Nanobody mutants against an SCP2 domain-containing protein

The target is an SCP2 domain-containing protein from Candidatus Marsarchaeota group 2.

Target sequence: MAVFPSPEWLDNYVEALNSDPEFSRSTKGWVWVILFIVEEDGSKHSPGFLIEIADGVCRGHKYYVDAGSVNSPYRIWGPRQAWLDLIQGRIDPTKALGQGRIHVSANQATLGRFVETAKTLLSCLAAVQSDT

Starting nanobody: QVQLQESGGGLVQPGGSLRLSCAASGFTFSDVNMYWVRQAPEKGLEWVSVILADLGNAYYADSVKGRFTVSRDNAKNTLYLQMNSLKPEDAAQYYCAKGDQIGSHYEDLVRGQGTQVTVSS

Predicted complex (target, then binder):
Amino acid sequence: MAVFPSPEWLDNYVEALNSDPEFSRSTKGWVWVILFIVEEDGSKHSPGFLIEIADGVCRGHKYYVDAGSVNSPYRIWGPRQAWLDLIQGRIDPTKALGQGRIHVSANQATLGRFVETAKTLLSCLAAVQSDT
Amino acid sequence: QVQLQESGGGLVQPGGSLRLSCAASGFTFSDVNMYWVRQAPEKGLEWVSVILADLGNAYYADSVKGRFTVSRDNAKNTLYLQMNSLKPEDAAQYYCAKGDQIGSHYEDLVRGQGTQVTVSS
Repeated sequence: MAVFPSPEWLDNYVEALNSDPEFSRSTKGWVWVILFIVEEDGSKHSPGFLIEIADGVCRGHKYYVDAGSVNSPYRIWGPRQAWLDLIQGRIDPTKALGQGRIHVSANQATLGRFVETAKTLLSCLAAVQSDT
Repeated sequence: QVQLQESGGGLVQPGGSLRLSCAASGFTFSDVNMYWVRQAPEKGLEWVSVILADLGNAYYADSVKGRFTVSRDNAKNTLYLQMNSLKPEDAAQYYCAKGDQIGSHYEDLVRGQGTQVTVSS
């Protein structure tokens, strides 16, 4: 069990993604570089992590103490409590996005596809044993 | 206008090496991911490698990992593929492809005309 968010937690999340047949199926044939941002109350910086997906596999990842300084066109972000609710199964990804608890940023041409990819990524959060 | 021109293919013996080049123009080369894909006769398009624009990390299909190395020279707008320990299974038309943005499906990318790699004993 690893603290969310942390480098060890990210290792476990990547393992969960690569073990999920829906992740493999939905990302086959694609390259995605995606930044996750966990907004923290009262802090000048927000931690986050980057994952690099190529052809159905998450092949690289990096943890950031300050994700706000990282430039990526594909982002999934929201307040810490929203991430905790997803991890603990209190809200599902579609509701989290639809209620504005979690946000996505992407270019106009790929936004719809990215939203579907984001839902798949967010659905795997509950599979990771997390210490909050 | 986007142009991609592959070169460096040829006939090589099993275990041999080749270096492919891809000259690119008509776009900001350093801003996009660049890909190698290949197609053998009667087969679909197969992803070989990608080199990312942002962090420069490179990833490979399992069938070529450890034998192939992708690189880019942003000053020369050129993508390279160093192919070592070539096997008959590597024989194919090799294409470089331009990513439009992060999140592109490789079958939909703009490609060059390709260069043929033939591996025979």

Every structure and outcome here is computed, not measured. Numbering runs sequentially along each chain, and all mutations are in the binder.

Would ordering I102Y with S104T give me a better binder than I have now? In CDR3, the backbone of I102 hydrogen-bonds to target Y74, and S104 only grazes target W30.

Result: Yes, a better binder is predicted, and it becomes the baseline. Y102 lies against target V33 and N71 through Y74, while the backbones of Y102 and T104 pair with those of target V33 and V31. CDR3 probably gains by fastening along this target strand, though neither mutation can be credited alone.

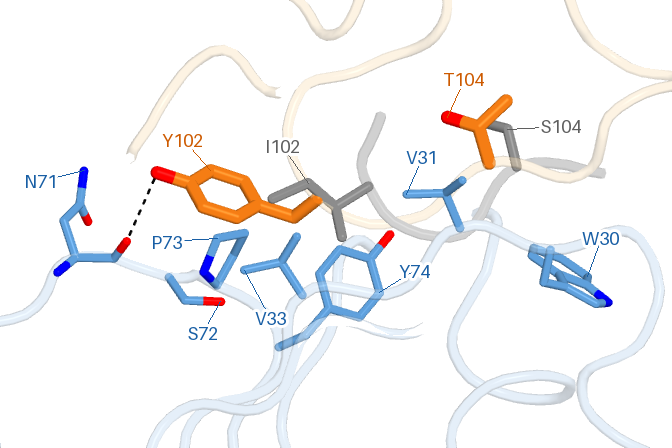
I102Y and S104T, with old side chains gray and new ones orange, near target V31, V33 and N71 through Y74 in blue. These views use one predicted model apiece and draw its polar contacts as dashes; the text goes by what most predictions agree on, which may be fewer bonds.

Does the D54S, Y59R mutant hold the target more tightly? In CDR2, D54 brushes target N71, while Y59 hydrogen-bonds to target E52 and rests against target R59.

Result: Seemingly not; its predicted grip loosens greatly. No reliable pose emerges, but placing an arginine beside target R59 plausibly causes repulsion.

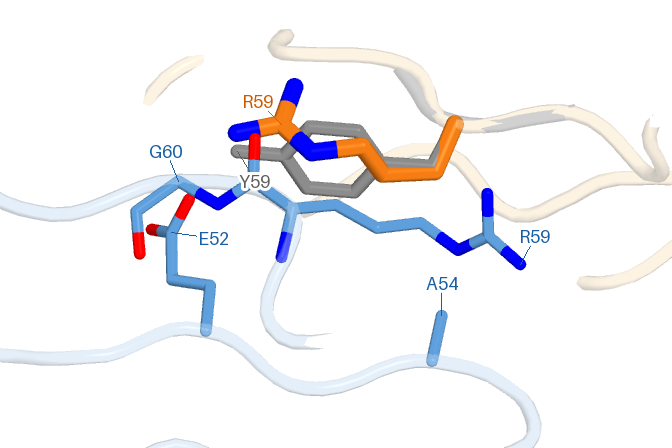
Y59R laid onto the earlier pose, near target E52 and R59.

Can you tell me if L55N with Y106I compromises binding? L55 in CDR2 skims target L50, E52 and Y64. Y106 in CDR3 contacts target D55 and pairs backbones with target G29.

Result: It doesn't; predicted binding strengthens, and both mutations join the baseline. N55 hydrogen-bonds to target E52, I106 keeps the backbone pairing, and binder D62 gains a salt bridge with target R59. An amide likely suits the acidic neighbour better than leucine does, although Y106I may also contribute.

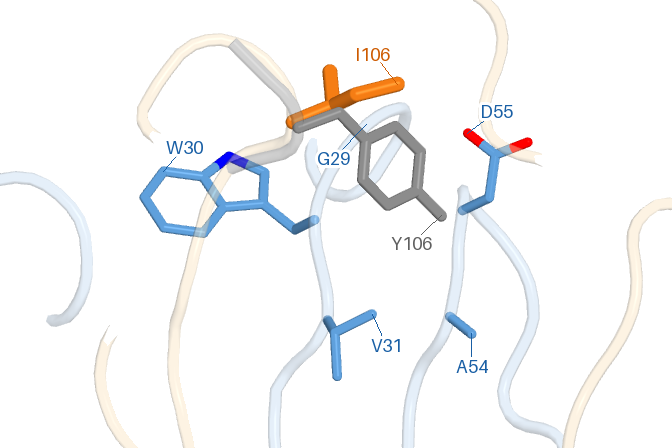
Y106I near target G29, W30 and D55.

So if I introduce V32H, D100E and T104S, does binding go down? V32 in CDR1 and D100 in CDR3 have no consistent target contact, and T104 pairs backbones with target V31.

Result: No, predicted binding holds steady, and the baseline stays. H32 and E100 remain unengaged. S104 keeps the pairing, which apparently does not need threonine's methyl group.

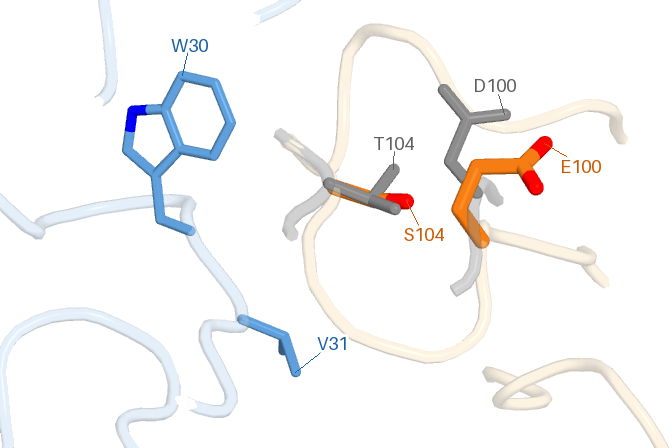
T104S and D100E, with target W30 and V31.

Would Y59L with Y102I give me a better binder? Binder Y59 hydrogen-bonds to target E52, and binder Y102 pairs backbones with target V33 while covering target N71 through Y74.

Result: No, a worse binder is predicted. L59 still touches target R59, but its side chain cannot hydrogen-bond. I102 contacts target W32, V33 and Y74 without the backbone pairing. Either loss could explain the decline.

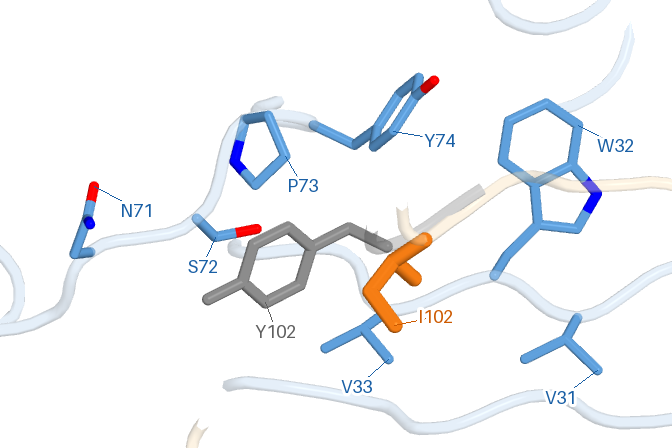
Y102I near target W32, V33 and Y74.

Does the A53P, Y102D mutant grip more tightly? A53 in CDR2 makes no regular target contact, whereas binder Y102 lies along target V33 and the loop around P73.

Result: Seemingly not; its modelled grip is far looser. D102 touches target W32, V33 and Y74 but loses the backbone pairing. Binder G103 now pairs with target V31, and binder N55 loses its bond to target E52. A charge among these nonpolar groups is probably costly, and proline, though it stays off the target, may distort CDR2.

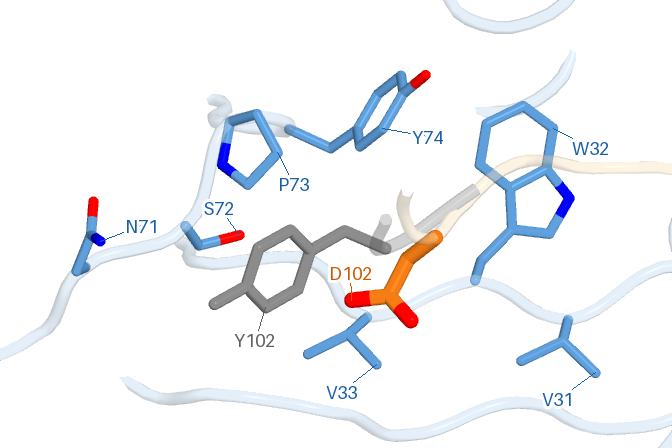
Y102D near target W32, V33 and Y74.

Do D54A, N57S and T104R together compromise binding? Binder D54 grazes target N71, N57 in CDR2 hydrogen-bonds to target E52, and binder T104 pairs with target V31.

Result: Yes, predicted binding is severely compromised. With no trustworthy pose, the cause is uncertain. Serine may fall short of target E52, or arginine may crowd the paired backbones.

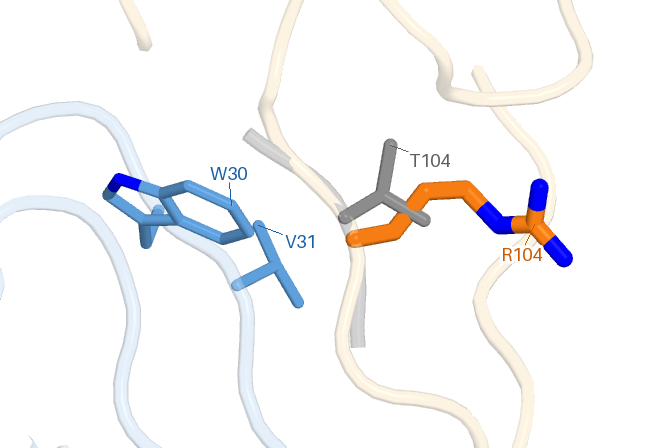
T104R near target W30 and V31.

If I introduce D54I and T104S, does binding go down? Binder D54 hardly reaches target N71, and binder T104 holds target V31 through its backbone.

Result: No, it is expected to hold steady, so the baseline is unchanged. S104 preserves the backbone bond, and I54 settles against target V33 without evident benefit.

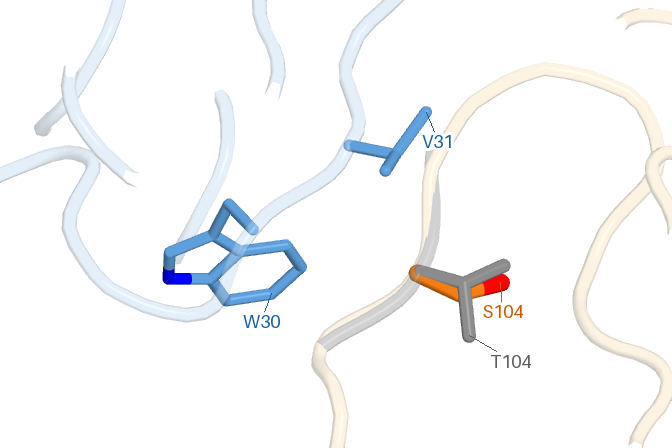
T104S beside target W30 and V31.

Would ordering D31K, D54I and Q101E get me a better binder? D31 in CDR1 and Q101 in CDR3 lack lasting target contacts, and binder D54 only brushes target N71.

Result: No, an equivalent binder is predicted, and none of these mutations is kept. I54 again meets target V33. K31 and E101 stay out of contact, which may be why their altered charges matter little.

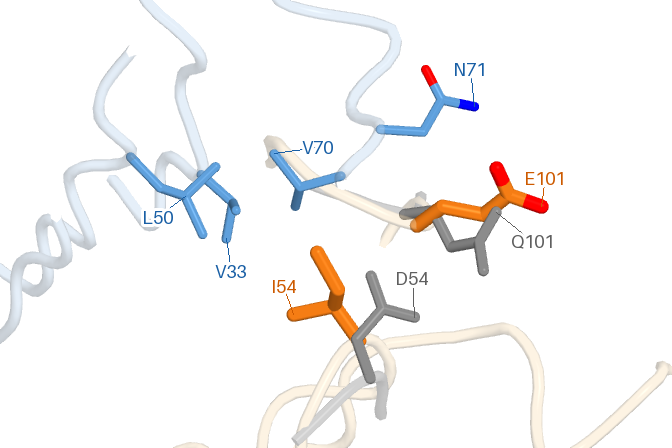
D54I and Q101E, with target V33, L50, V70 and N71.

Does the Y59V, Y102L mutant hold on more tightly? Binder Y59 sits against target E52 and R59, and binder Y102 against target V33 and N71 through Y74.

Result: Seemingly not; its predicted grip weakens sharply, and it finds no dependable pose. As with Y59L and Y102I, both tyrosines give way to aliphatic side chains at once, so the blame cannot be divided.

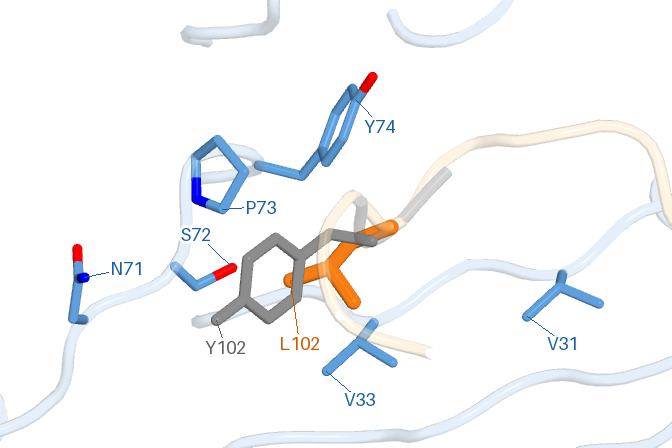
Y102L near target V33 and N71 through Y74.

Can you tell me if Q101A, Y102G and T104S compromise binding? In the binder, Q101 is unengaged, Y102 covers the target's P73 loop, and Y102 and T104 pair backbones with target V33 and V31.

Result: They don't; they strengthen predicted binding, and this mutant becomes the baseline. G102 and S104 keep the backbone pairing, A101 rests on target P73, and binder D100 now lies against target Y74. Since T104S appears in earlier neutral mutants, the gain probably comes from positions 101 and 102, where small residues may let CDR3 sit closer.

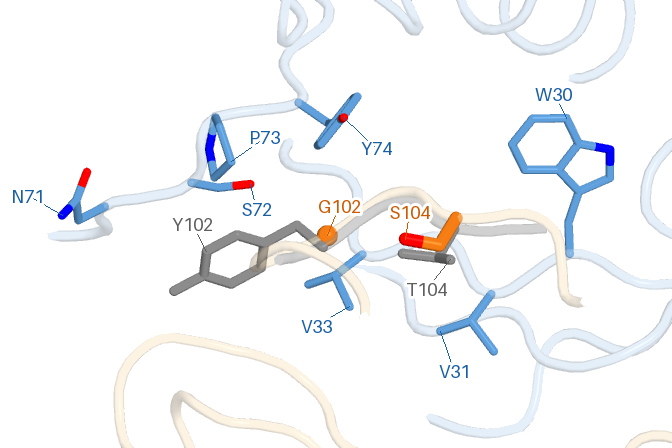
Y102G and T104S near target V31, V33, P73 and Y74.

So if I introduce Y59F, G102I and D108E, does binding go down? Binder Y59 hydrogen-bonds to target E52, binder G102 pairs with target V33, and D108 in CDR3 forms a salt bridge with R113 on a target helix.

Result: Yes, computed binding drops steeply. F59 keeps its packing without the hydrogen bond, and E108 loses the salt bridge. I102 stays paired and touches target P73 and Y74, but binder D100 and A101 lose their packing there, perhaps displaced by its bulk. Any of these losses may contribute.

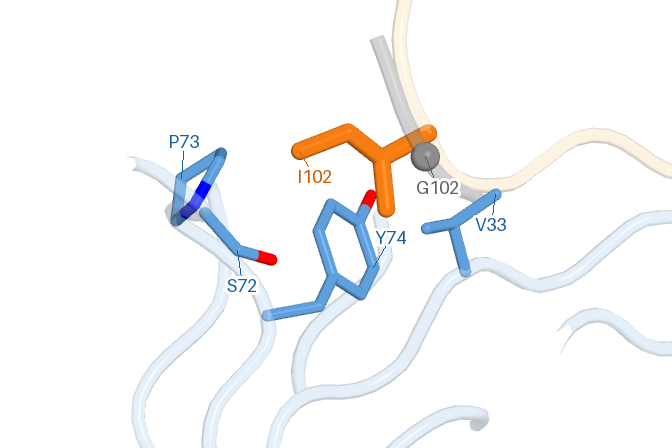
G102I near target V33, S72, P73 and Y74.

Would Y59D with D100Y give me a better binder than I have now? Binder Y59 contacts target E52 and R59, and in this baseline binder D100 hydrogen-bonds to target Y74 and N107.

Result: No, the prediction is a worse binder. D59 forms a salt bridge with target R59, but Y100 merely grazes target V33 and the pose shifts. New contacts appear, yet binder V50, L52 and N55 lose theirs with target V31, V33 and E52, respectively. The new charge pair apparently cannot repay that disruption.

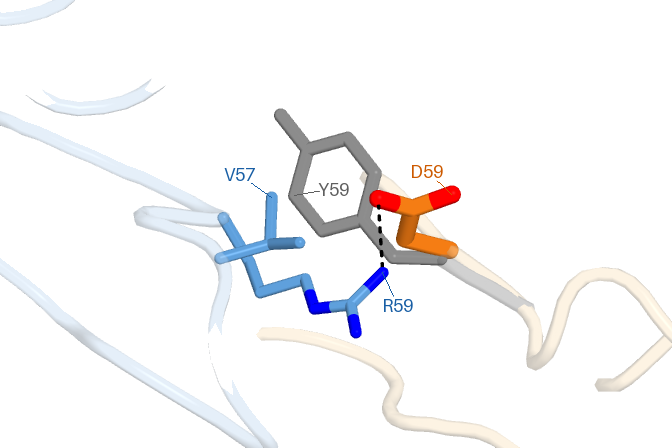
Y59D near target V57 and R59, with the old binder laid onto the new pose.

Does the A101K, G102Y mutant hold the target more tightly? Binder A101 rests on target P73, and binder G102 pairs backbones with target V33.

Result: Seemingly not; its modelled grip loosens. Y102 recovers its broad contact with target N71 through Y74, but K101 scarcely reaches the target and binder D100 stops packing against target Y74. A close fit of the whole loop seems worth more than the ring's contacts.

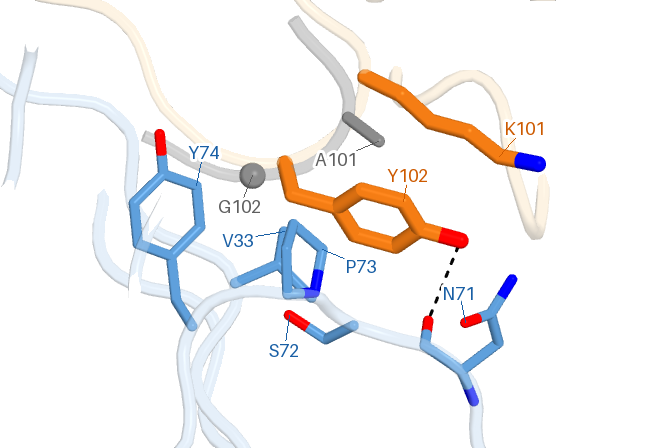
G102Y and A101K near target V33 and N71 through Y74.

Do N55D, G102H and I106V compromise binding? Binder N55 hydrogen-bonds to target E52, while binder G102 and I106 pair backbones with target V33 and G29.

Result: Yes, binding is predicted to suffer. Binder D55 puts a negative charge beside target E52. H102 stays paired and lies on target P73 and Y74, where binder A101 and D100 lose their packing. V106 keeps isoleucine's contacts, so repulsion and crowding are the likelier causes.

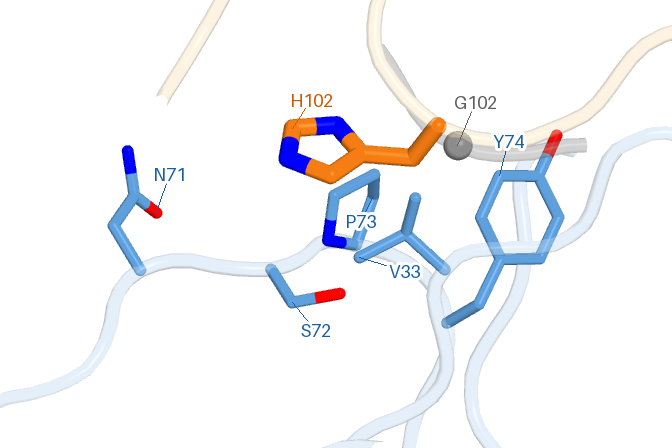
G102H near target V33, P73 and Y74.

If I introduce D100W and I106S, does binding fall? Binder D100 hydrogen-bonds to target Y74 and N107, and binder I106 both pairs with and leans on target G29.

Result: Yes, predicted binding falls a long way. W100 loses the hydrogen bonds, S106 retains only the backbone pairing, and binder A101 leaves target P73. Tryptophan is probably a poor fit for a small polar site, and the lost packing at 106 may add to the cost.

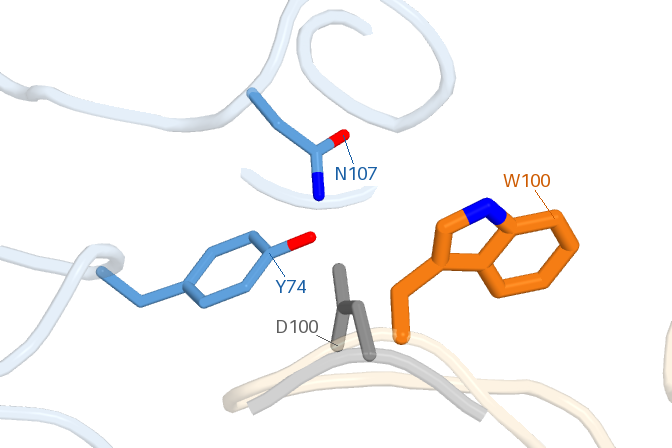
D100W near target Y74 and N107.

Would ordering L52D, D100Q and G103D improve my binder? L52 in CDR2 lies against target V33 and E52, and binder D100 bonds to target Y74 and N107. Binder G103 lightly touches target W30 through W32, Y74 and T110.

Result: No, a far worse binder is predicted, with no credible pose to explain it. Aspartate at 52 may repel target E52, and position 103 may lack room for a side chain.

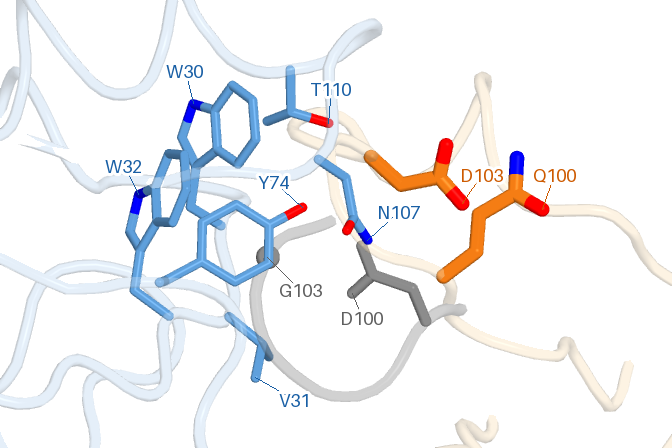
G103D and D100Q laid onto the earlier pose, near target W32, Y74, N107 and T110.

Does the D54Y, Y59F mutant hold on more tightly? Binder D54 now sits near the like charge of target E52, to which binder Y59 hydrogen-bonds.

Result: Seemingly not; its predicted grip stays similar, and the baseline stands. Y54 hydrogen-bonds to target E52 and contacts target V33, L50 and V70. F59 loses the hydrogen bond but lies against target E52, A54 and R59. A gain may offset a loss, or both may matter little.

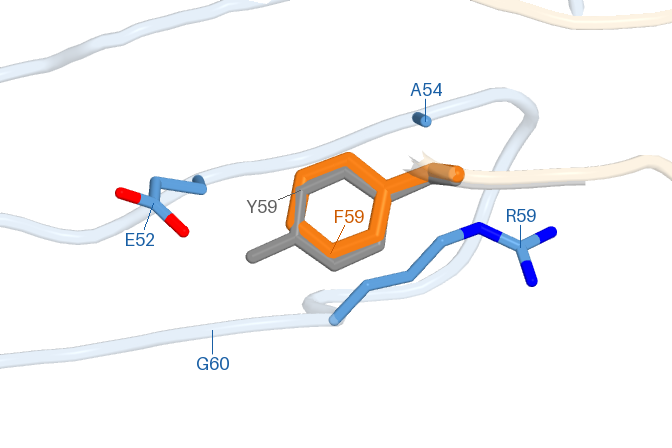
Y59F near target E52, A54 and R59.

The best design in the series is the baseline reached with Q101A, Y102G and T104S. It differs from the start by L55N, Q101A, I102G and Y106I, with position 104 back at serine. It is predicted to bind far better than the start, through a confidently modelled interface.

Final nanobody: QVQLQESGGGLVQPGGSLRLSCAASGFTFSDVNMYWVRQAPEKGLEWVSVILADNGNAYYADSVKGRFTVSRDNAKNTLYLQMNSLKPEDAAQYYCAKGDAGGSHIEDLVRGQGTQVTVSS

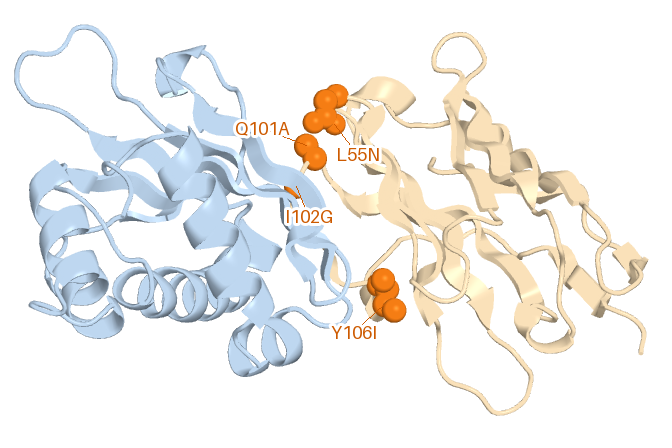
The whole final complex, with the target pale blue, the binder pale orange and side chains that differ from the start as orange spheres.

So what does this target want from a binder? The predictions favor a CDR3 whose backbone at 102, 104 and 106 pairs with target V33, V31 and G29. Serine or threonine serves at 104, and isoleucine at 106. Alanine at 101 with glycine at 102 does best, apparently letting binder D100 reach target Y74 and N107. Binder H105 covers target G29 and W30, and binder D108 bridges to target R113.

Around target E52, the predictions favor neutral hydrogen-bond donors: binder N55, N57 and Y59, with phenylalanine at 59 tolerated alongside D54Y. Binder L52 supplies a nonpolar contact with target V33, and position 54 accepts varied side chains. Binder Y35 and V50 meet target V31, and framework W47 meets target A54, D55 and R59, though these positions go untested.

Because the mutations come in groups, the cautions are inferences. The predictions favor avoiding new acids at binder 52 and 55, a nonaromatic residue at 59, bulk at 100 through 103 once that loop sits close, and charge at 102 or 103.